# A helical minibinder against a PilZ domain protein

The starting design was an 83-residue helical minibinder that laid its second and third helices against a PilZ domain-containing protein from Methylobacterium. All structures and outcomes described here were computed, and none has been tested experimentally.

Target sequence: MFERRTSERVVIKQIGSIALDEHRSASCLIYDHSEGGVRLTLPNAVDVPEVFVLSMEQSAAPRVCKVIWRKDEEVGAKFHVPSSRPSIRKA

Starting binder sequence: SSEFERLFRSLSPRDQKFAQWLQRQRPRIIRRAEERDGREVIEALEILVKFLKKRIRENPNPIFQELLKLFEELLEKFRKANQ

Structure prediction before any mutation:
């Protein structure tokens, strides 16, 4: 028994913003994201810090990311692993 | 044409790189049209148009207006073809 992953081509899914430092940000296009990470493109991928905050238009909260790879105009990054959430609480 | 080239050369190096990167998105999206649902391509073009409109509001420049026109024409062609 084995699992096989098929490499999928993705098209642009949403707009994002990368915090470059306290005062600057760079807009990017997000190809996809998963529970663990994100793949995105922007003109100056070299300028992306190794650890950065990513705001995605379709998400309410920004995410802390760590660069895994850079290739030309693309960046692959993983999300900071969120702490376990407690069991659902009822009001 | 020579008007586009003049506008392009008047841009800062950073803006030239942005314009070139933006132009590279066009063939990437078109190449994918043969392998994907036409609706997905239309959605990607809509996002790209939105992205460019936001850039223009923040930093107006005639060359980006011309690029926007080209992407809007492309989007309309795919919408019509996907009927």

Binder helix 2 placed W21 against target L29, T41, L42, P43 and E73, with K17 beside the target's P43–N44 loop and both R24 and R28 paired with target E73. On helix 3, I47 covered target I12 through I15, F51 reached across to the S27–L29 strand, and K50 formed a salt bridge with target E57. Each candidate was built from, and compared with, the baseline, meaning the best design up to that point.

## The binding helices and their adjoining loops

The first candidate was R36E/A44T/K50E. Binder R36 had hydrogen-bonded to the backbone of target R9, A44 had grazed V11 and I12, and K50 had contacted I15 and E57. The combination was predicted to be very harmful, and no reliable binding mode emerged. Glutamates near target R9 and E57 changed the electrostatics, and the latter may have been repelled, but no single mutation could be blamed.

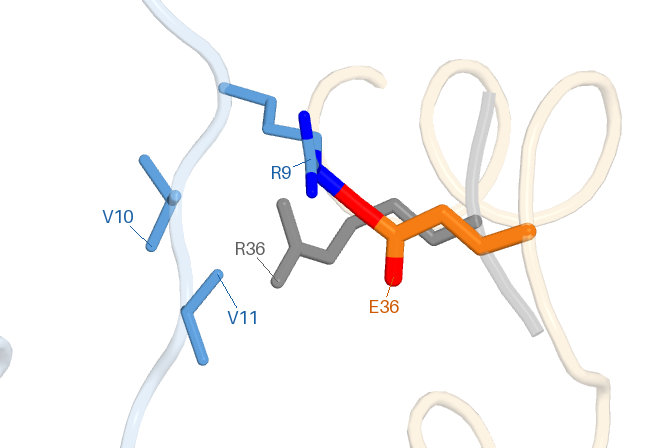
R36E beside target R9, V10 and V11, with the old side chain gray, the new one orange and target residues blue. Each close-up shows one of several predicted models, with close polar atoms joined by dashes; a bond that most other predictions lack is treated as absent in the text.

K17V/F51L altered a lysine that touched target P43 and hydrogen-bonded to N44, and a phenylalanine spanning I15, S27, C28 and L29. The pair was predicted to be harmless but offered no gain, so the baseline stayed. V17 still met P43, L51 kept I15 and L29, and binder L48 now packed against I12 and L29, perhaps compensating for the lost contacts.

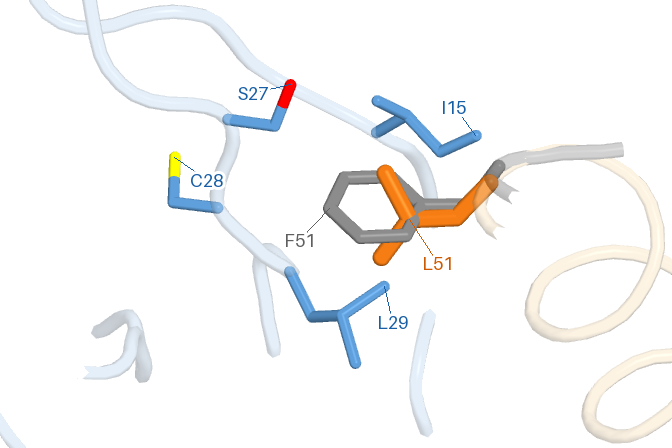
F51L with target I15, S27, C28 and L29.

L11A shortened a binder loop residue that had no persistent contact with the target. It outperformed the baseline in silico and was carried forward. The alanine made no lasting contact either, so the interface did not explain the gain.

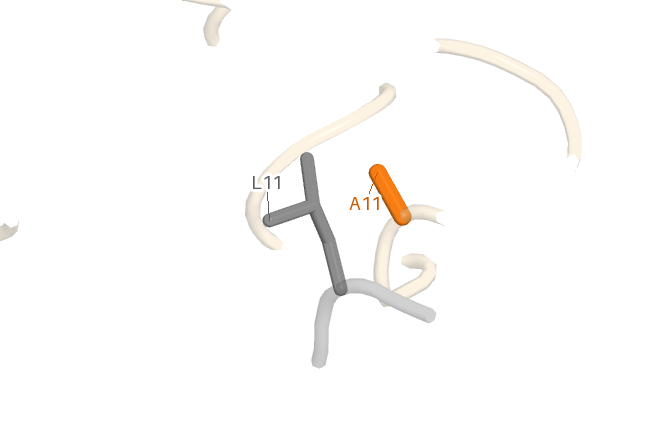
L11A, with no target residue near enough to draw.

In D37P/L48I, the loop aspartate had no steady partner on the target, and the helix 3 leucine only brushed L29. This candidate was predicted to stabilize the complex greatly and became the baseline. I48 packed against target I12, while binder R28 gained Y31 and a salt bridge to E74; binder F18 lost P43, and I29 lost I12. Proline may have stiffened the loop and isoleucine may have fitted the hydrophobic surface better, but their contributions were not separated.

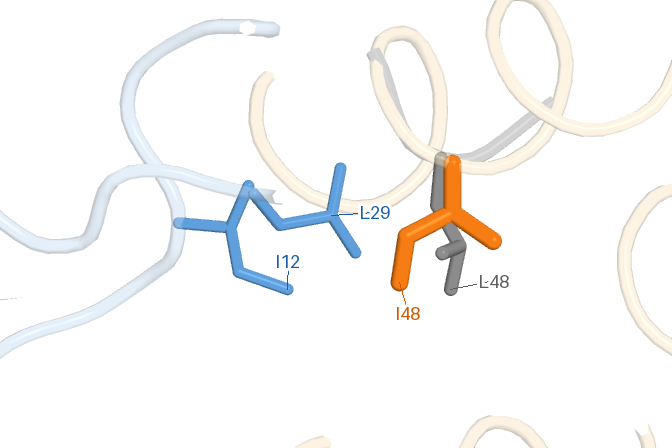
L48I with target I12 and L29.

## The P43–N44 loop and the V11–I15 stretch of the target

K17S cut back the lysine lying along target P43 and N44. It underperformed badly in silico. Serine hardly reached either residue, and a salt bridge between binder E40 and target K13 also disappeared. Since valine had been tolerated in an earlier pairing, nonpolar contact with P43 probably mattered more than the hydrogen bond.

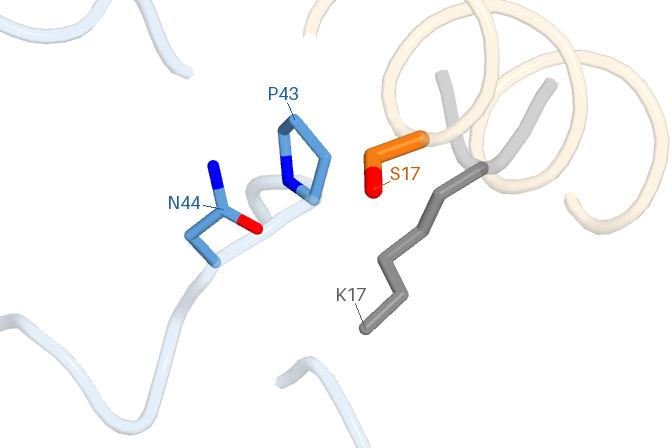
K17S with target P43 and N44.

A44V enlarged a binder alanine that now sat snugly against target V11 and I12. The mutation was predicted to destabilize the complex severely, leaving no dependable pose. Valine branches right beside the backbone, and there was probably no room for that bulk.

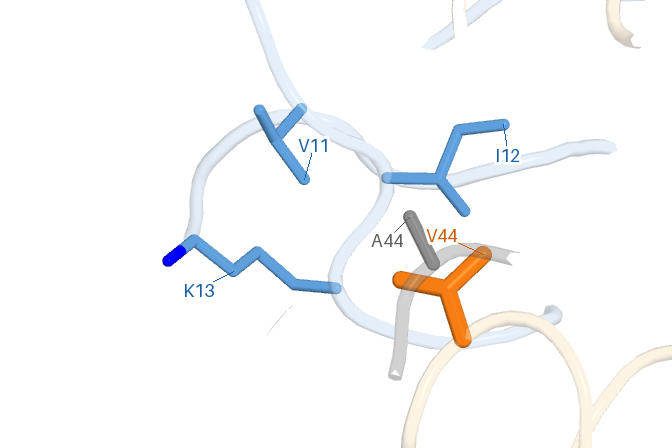
A44V with target V11, I12 and K13.

K17T/I47E changed both the lysine at target P43 and N44 and the isoleucine covering I12 through I15. The prediction was that this pair would be very harmful, and the binder could not be placed with confidence. Burying a carboxylate against isoleucines is costly, although threonine may have contributed too.

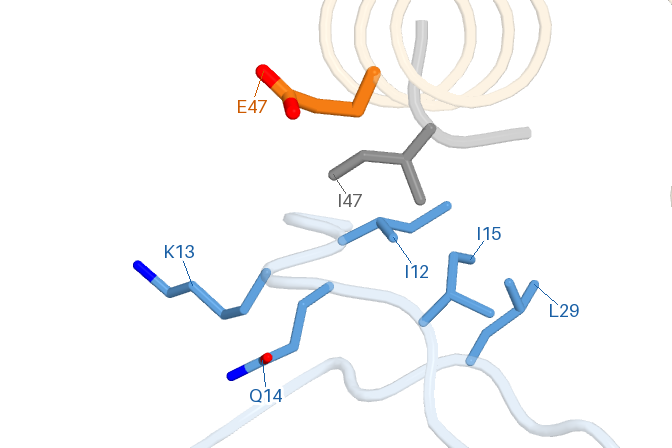
I47E with target I12, K13, Q14, I15 and L29.

I47Q changed that same isoleucine alone, again over target I12 through I15. It underperformed by a wide margin in silico and yielded no trustworthy pose. Even an uncharged polar group was poorly tolerated, suggesting that this patch needed a hydrophobic partner.

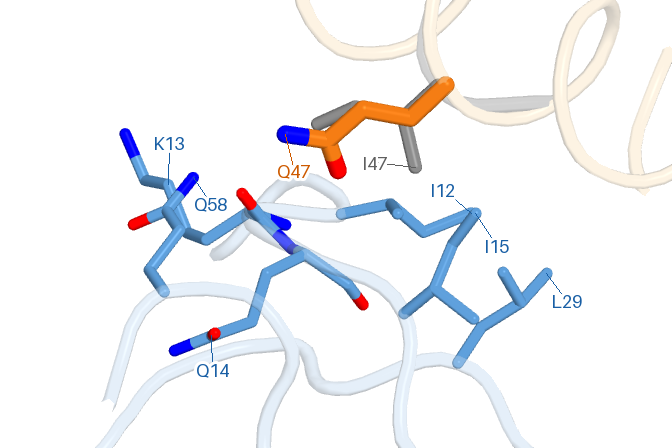
I47Q laid onto the earlier design's pose, with target I12, K13, Q14, I15, L29 and Q58.

## The surface around target T41 and its flanks

W21F/R28K/K50R made three conservative substitutions. Binder W21 had covered target L29, T41, L42, P43 and E73 and hydrogen-bonded to T41; R28 had engaged Y31 and E74; K50 had met I15 and E57. Together they were predicted to destabilize the complex substantially. R50 preserved the lysine's contacts, but F21 packed without the hydrogen bond and K28 barely reached Y31. The missing polar interactions were the likely cost.

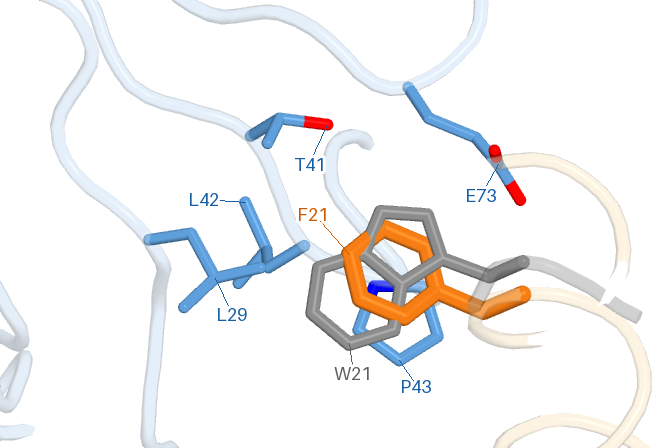
W21F with target L29, T41, L42, P43 and E73.

Q25N/R36Y/I48V replaced a binder glutamine hydrogen-bonded to target Y31, an arginine now only skimming T6, and the isoleucine against I12. This candidate fell far below the baseline in silico, with no convincing pose. Asparagine and valine are each a carbon shorter and may not have reached their partners, though the tyrosine's role could not be excluded.

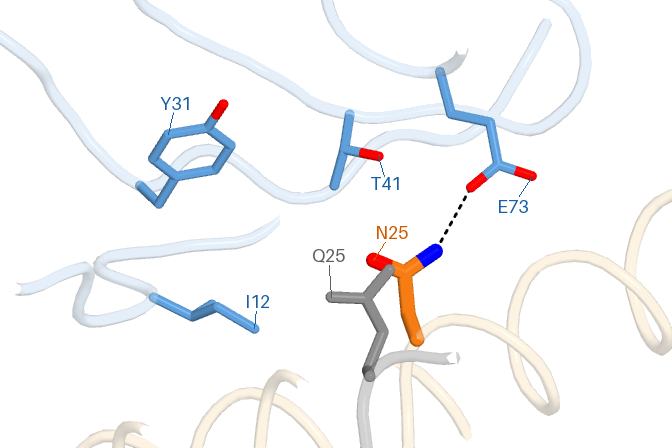
Q25N with target I12, Y31, T41 and E73.

R28M/E40K altered the binder arginine at target Y31 and E74 and the glutamate touching V11 and paired with K13. Predicted to be highly harmful, it also lacked a reliable binding mode. Methionine cannot form a salt bridge, and lysine would face a like charge at K13; either might have been responsible.

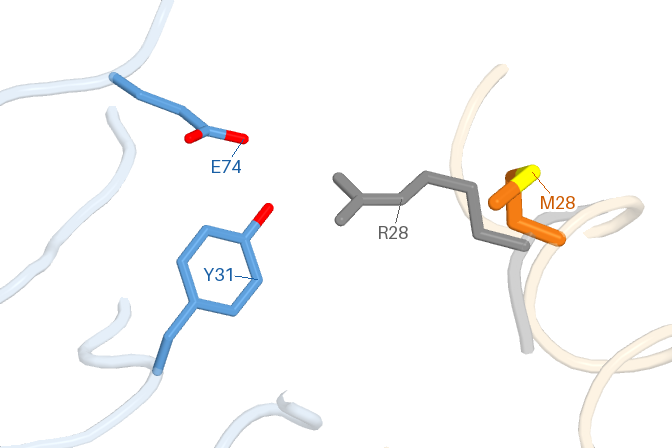
R28M laid onto the earlier design's pose, with target Y31 and E74.

A44Q put a long polar side chain where alanine met target V11 and I12. It underperformed in silico. Glutamine kept both contacts and hydrogen-bonded to the I12 backbone, but the salt bridge from binder E40 to target K13 was lost. Its flexibility may have let it fit where valine could not, though still at a price for its size.

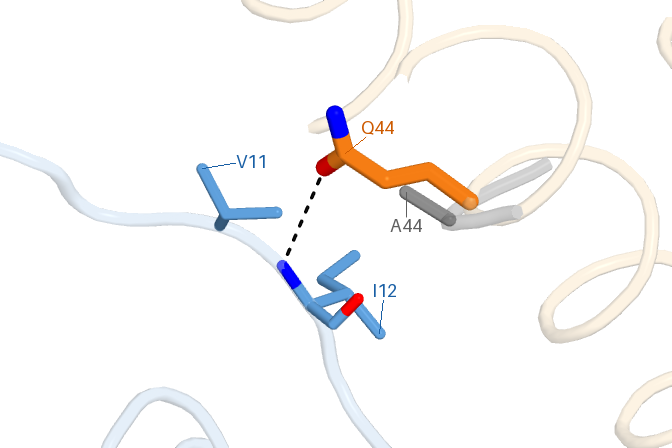
A44Q with target V11 and I12.

W21S/F51Y changed the tryptophan centered on target T41 and the phenylalanine on I15, S27 and L29. Strong destabilization of the complex was predicted. The binder shifted: S21 scarcely touched T41, Y51 lost L29, and R28 let go of Y31 and E74. Removing the large indole ring probably left much of the surface uncovered.

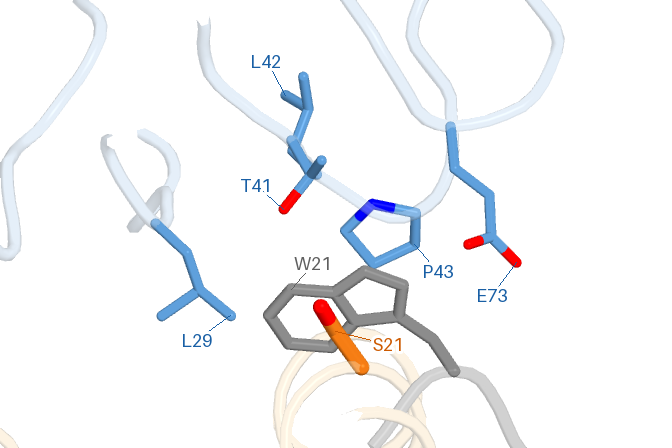
W21S with target L29, T41, L42, P43 and E73.

W21F/N59D/Q65K combined a change to the tryptophan hydrogen-bonded to target T41 with mutations at two binder positions lacking steady target contacts. It underperformed markedly in silico. D59 and K65 stayed clear of the target, while F21 again retained the packing without the hydrogen bond. Two poor results with phenylalanine suggested that the ring needed a polar group, although W21F was never tested alone.

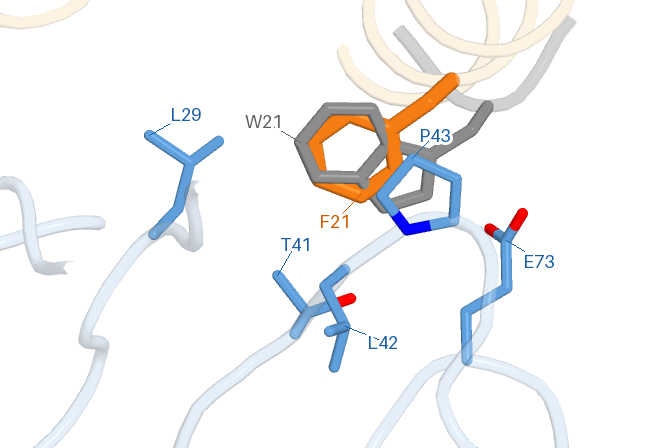
W21F with target L29, T41, L42, P43 and E73.

W21N/I47L replaced that tryptophan and the isoleucine over target I12 through I15. The pair was predicted to do considerable harm. L47 kept the same partners, but N21 only hydrogen-bonded to the backbone of target D72. In the shifted pose, binder F18 and F51 met P43, while K17 lost P43, R24 its salt bridge to E73, and R28 its hydrogen bond to Y31. Polarity without a ring was apparently insufficient.

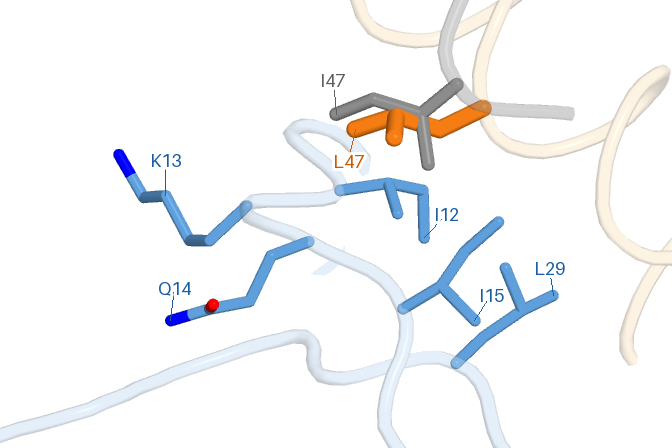
I47L with target I12, K13, Q14, I15 and L29.

## Target D72–E74 and the helix 3 contacts

W21Y/A44S/K50R changed the tryptophan at target T41, the alanine against V11 and I12, and the lysine at I15 and E57. It outperformed the baseline in silico, and all three mutations were kept. The binder moved, with Y21 hydrogen-bonding to target Y31 and E74 and packing against T41 and D72 through E74. S44 added a hydrogen bond to the I12 backbone, and R50 kept the lysine's partners.

Binder R14, K17 and F18 gained contacts with target N44, E73 and T41, respectively, while K17 left P43, R24 lost its salt bridge and R28 its bond to Y31. Tyrosine plausibly supplied both a ring and a polar group, and serine a hydrogen bond with little bulk, but neither effect was isolated.

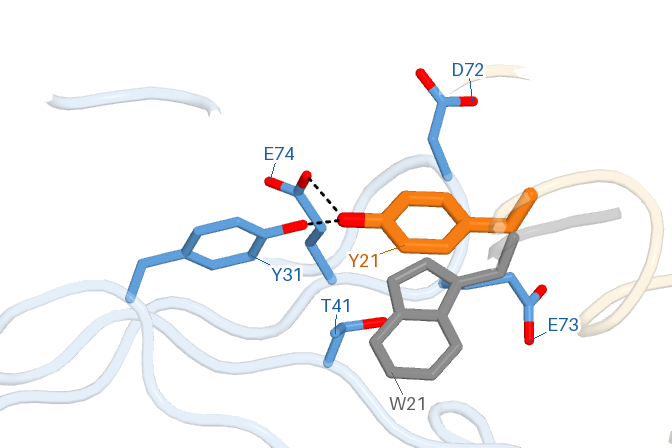
W21Y with target Y31, T41, D72, E73 and E74, the old binder laid onto the new pose.

Y21W/E40D/I47V altered the tyrosine bonded to target Y31 and E74, the glutamate at V11 and K13, and the isoleucine over I12 through I15. It was predicted to destabilize the complex. Tryptophan regained its former contacts, as did K17 and R24, suggesting that position 21 steered the pose. D40 lost the K13 salt bridge and V47 lost I15, so the decline had several possible sources.

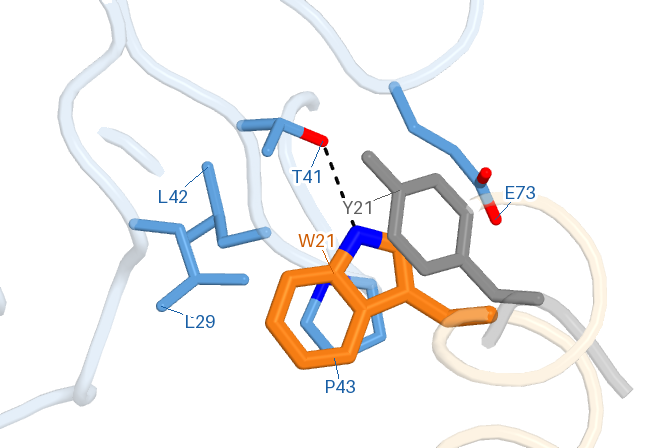
Y21W with target L29, T41, L42, P43 and E73, the old binder laid onto the new pose.

F18I/S44N/R50L replaced the binder phenylalanine on target T41, L42 and P43, the serine at V11 and I12, and the arginine at I15 and E57. The candidate underperformed heavily in silico and had no credible pose. Losing a ring, crowding position 44 and removing a positive charge could each have contributed.

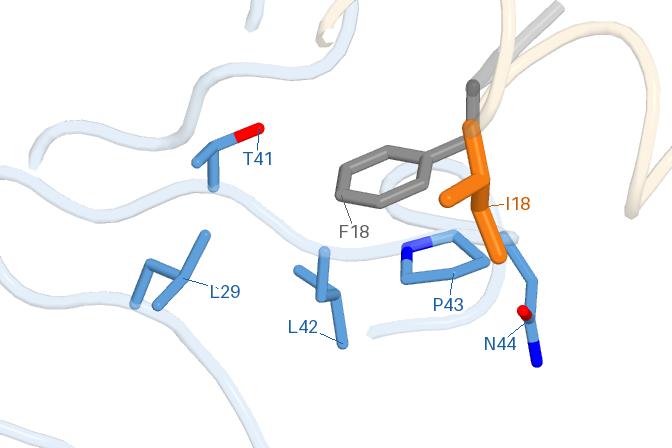
F18I laid onto the earlier design's pose, with target L29, T41, L42, P43 and N44.

E40D alone shortened the binder glutamate that touched target V11 and paired with K13. It was predicted to be harmless, with no advantage, and was not adopted. Aspartate only grazed V11 and made no salt bridge. That pairing thus seemed dispensable, which pointed to Y21W or I47V as the likelier cause of the earlier decline.

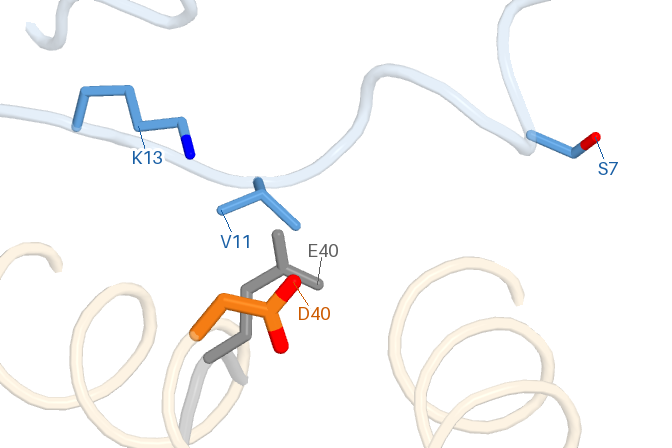
E40D with target S7, V11 and K13.

## The complex as a whole

The best design carried L11A/W21Y/D37P/A44S/L48I/K50R. It far outperformed the starting design in silico, and its interface was predicted with confidence.

Final binder sequence: SSEFERLFRSASPRDQKFAQYLQRQRPRIIRRAEERPGREVIESLEIIVRFLKKRIRENPNPIFQELLKLFEELLEKFRKANQ

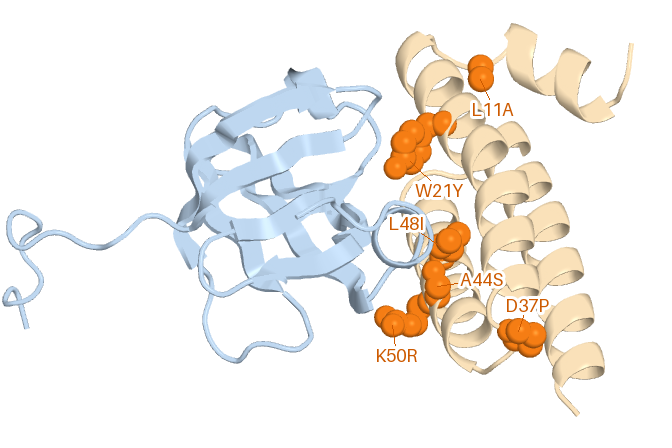
The final complex, with the target pale blue, the binder pale orange and side chains that differ from the start as orange spheres.

On helix 3, the predictions favored hydrophobic coverage of target I12, I15 and L29 by binder I47, I48 and F51, and disfavored polar residues at 47. Position 44, against target V11 and I12, suited alanine or serine; every candidate with something larger there fared worse. A positive residue at 50 complemented target E57, whereas the salt bridge from E40 to target K13 appeared optional.

On helix 2, the predictions favored an aromatic ring able to hydrogen-bond at position 21, with tyrosine reaching target Y31 and E74 in the best design and F18 covering T41 through P43 beside it. Candidates with phenylalanine or a small polar residue at 21 did poorly, as did serine at 17. Since many mutations were tested only in combination, the firmest predicted lessons were to keep position 47 nonpolar and position 44 small.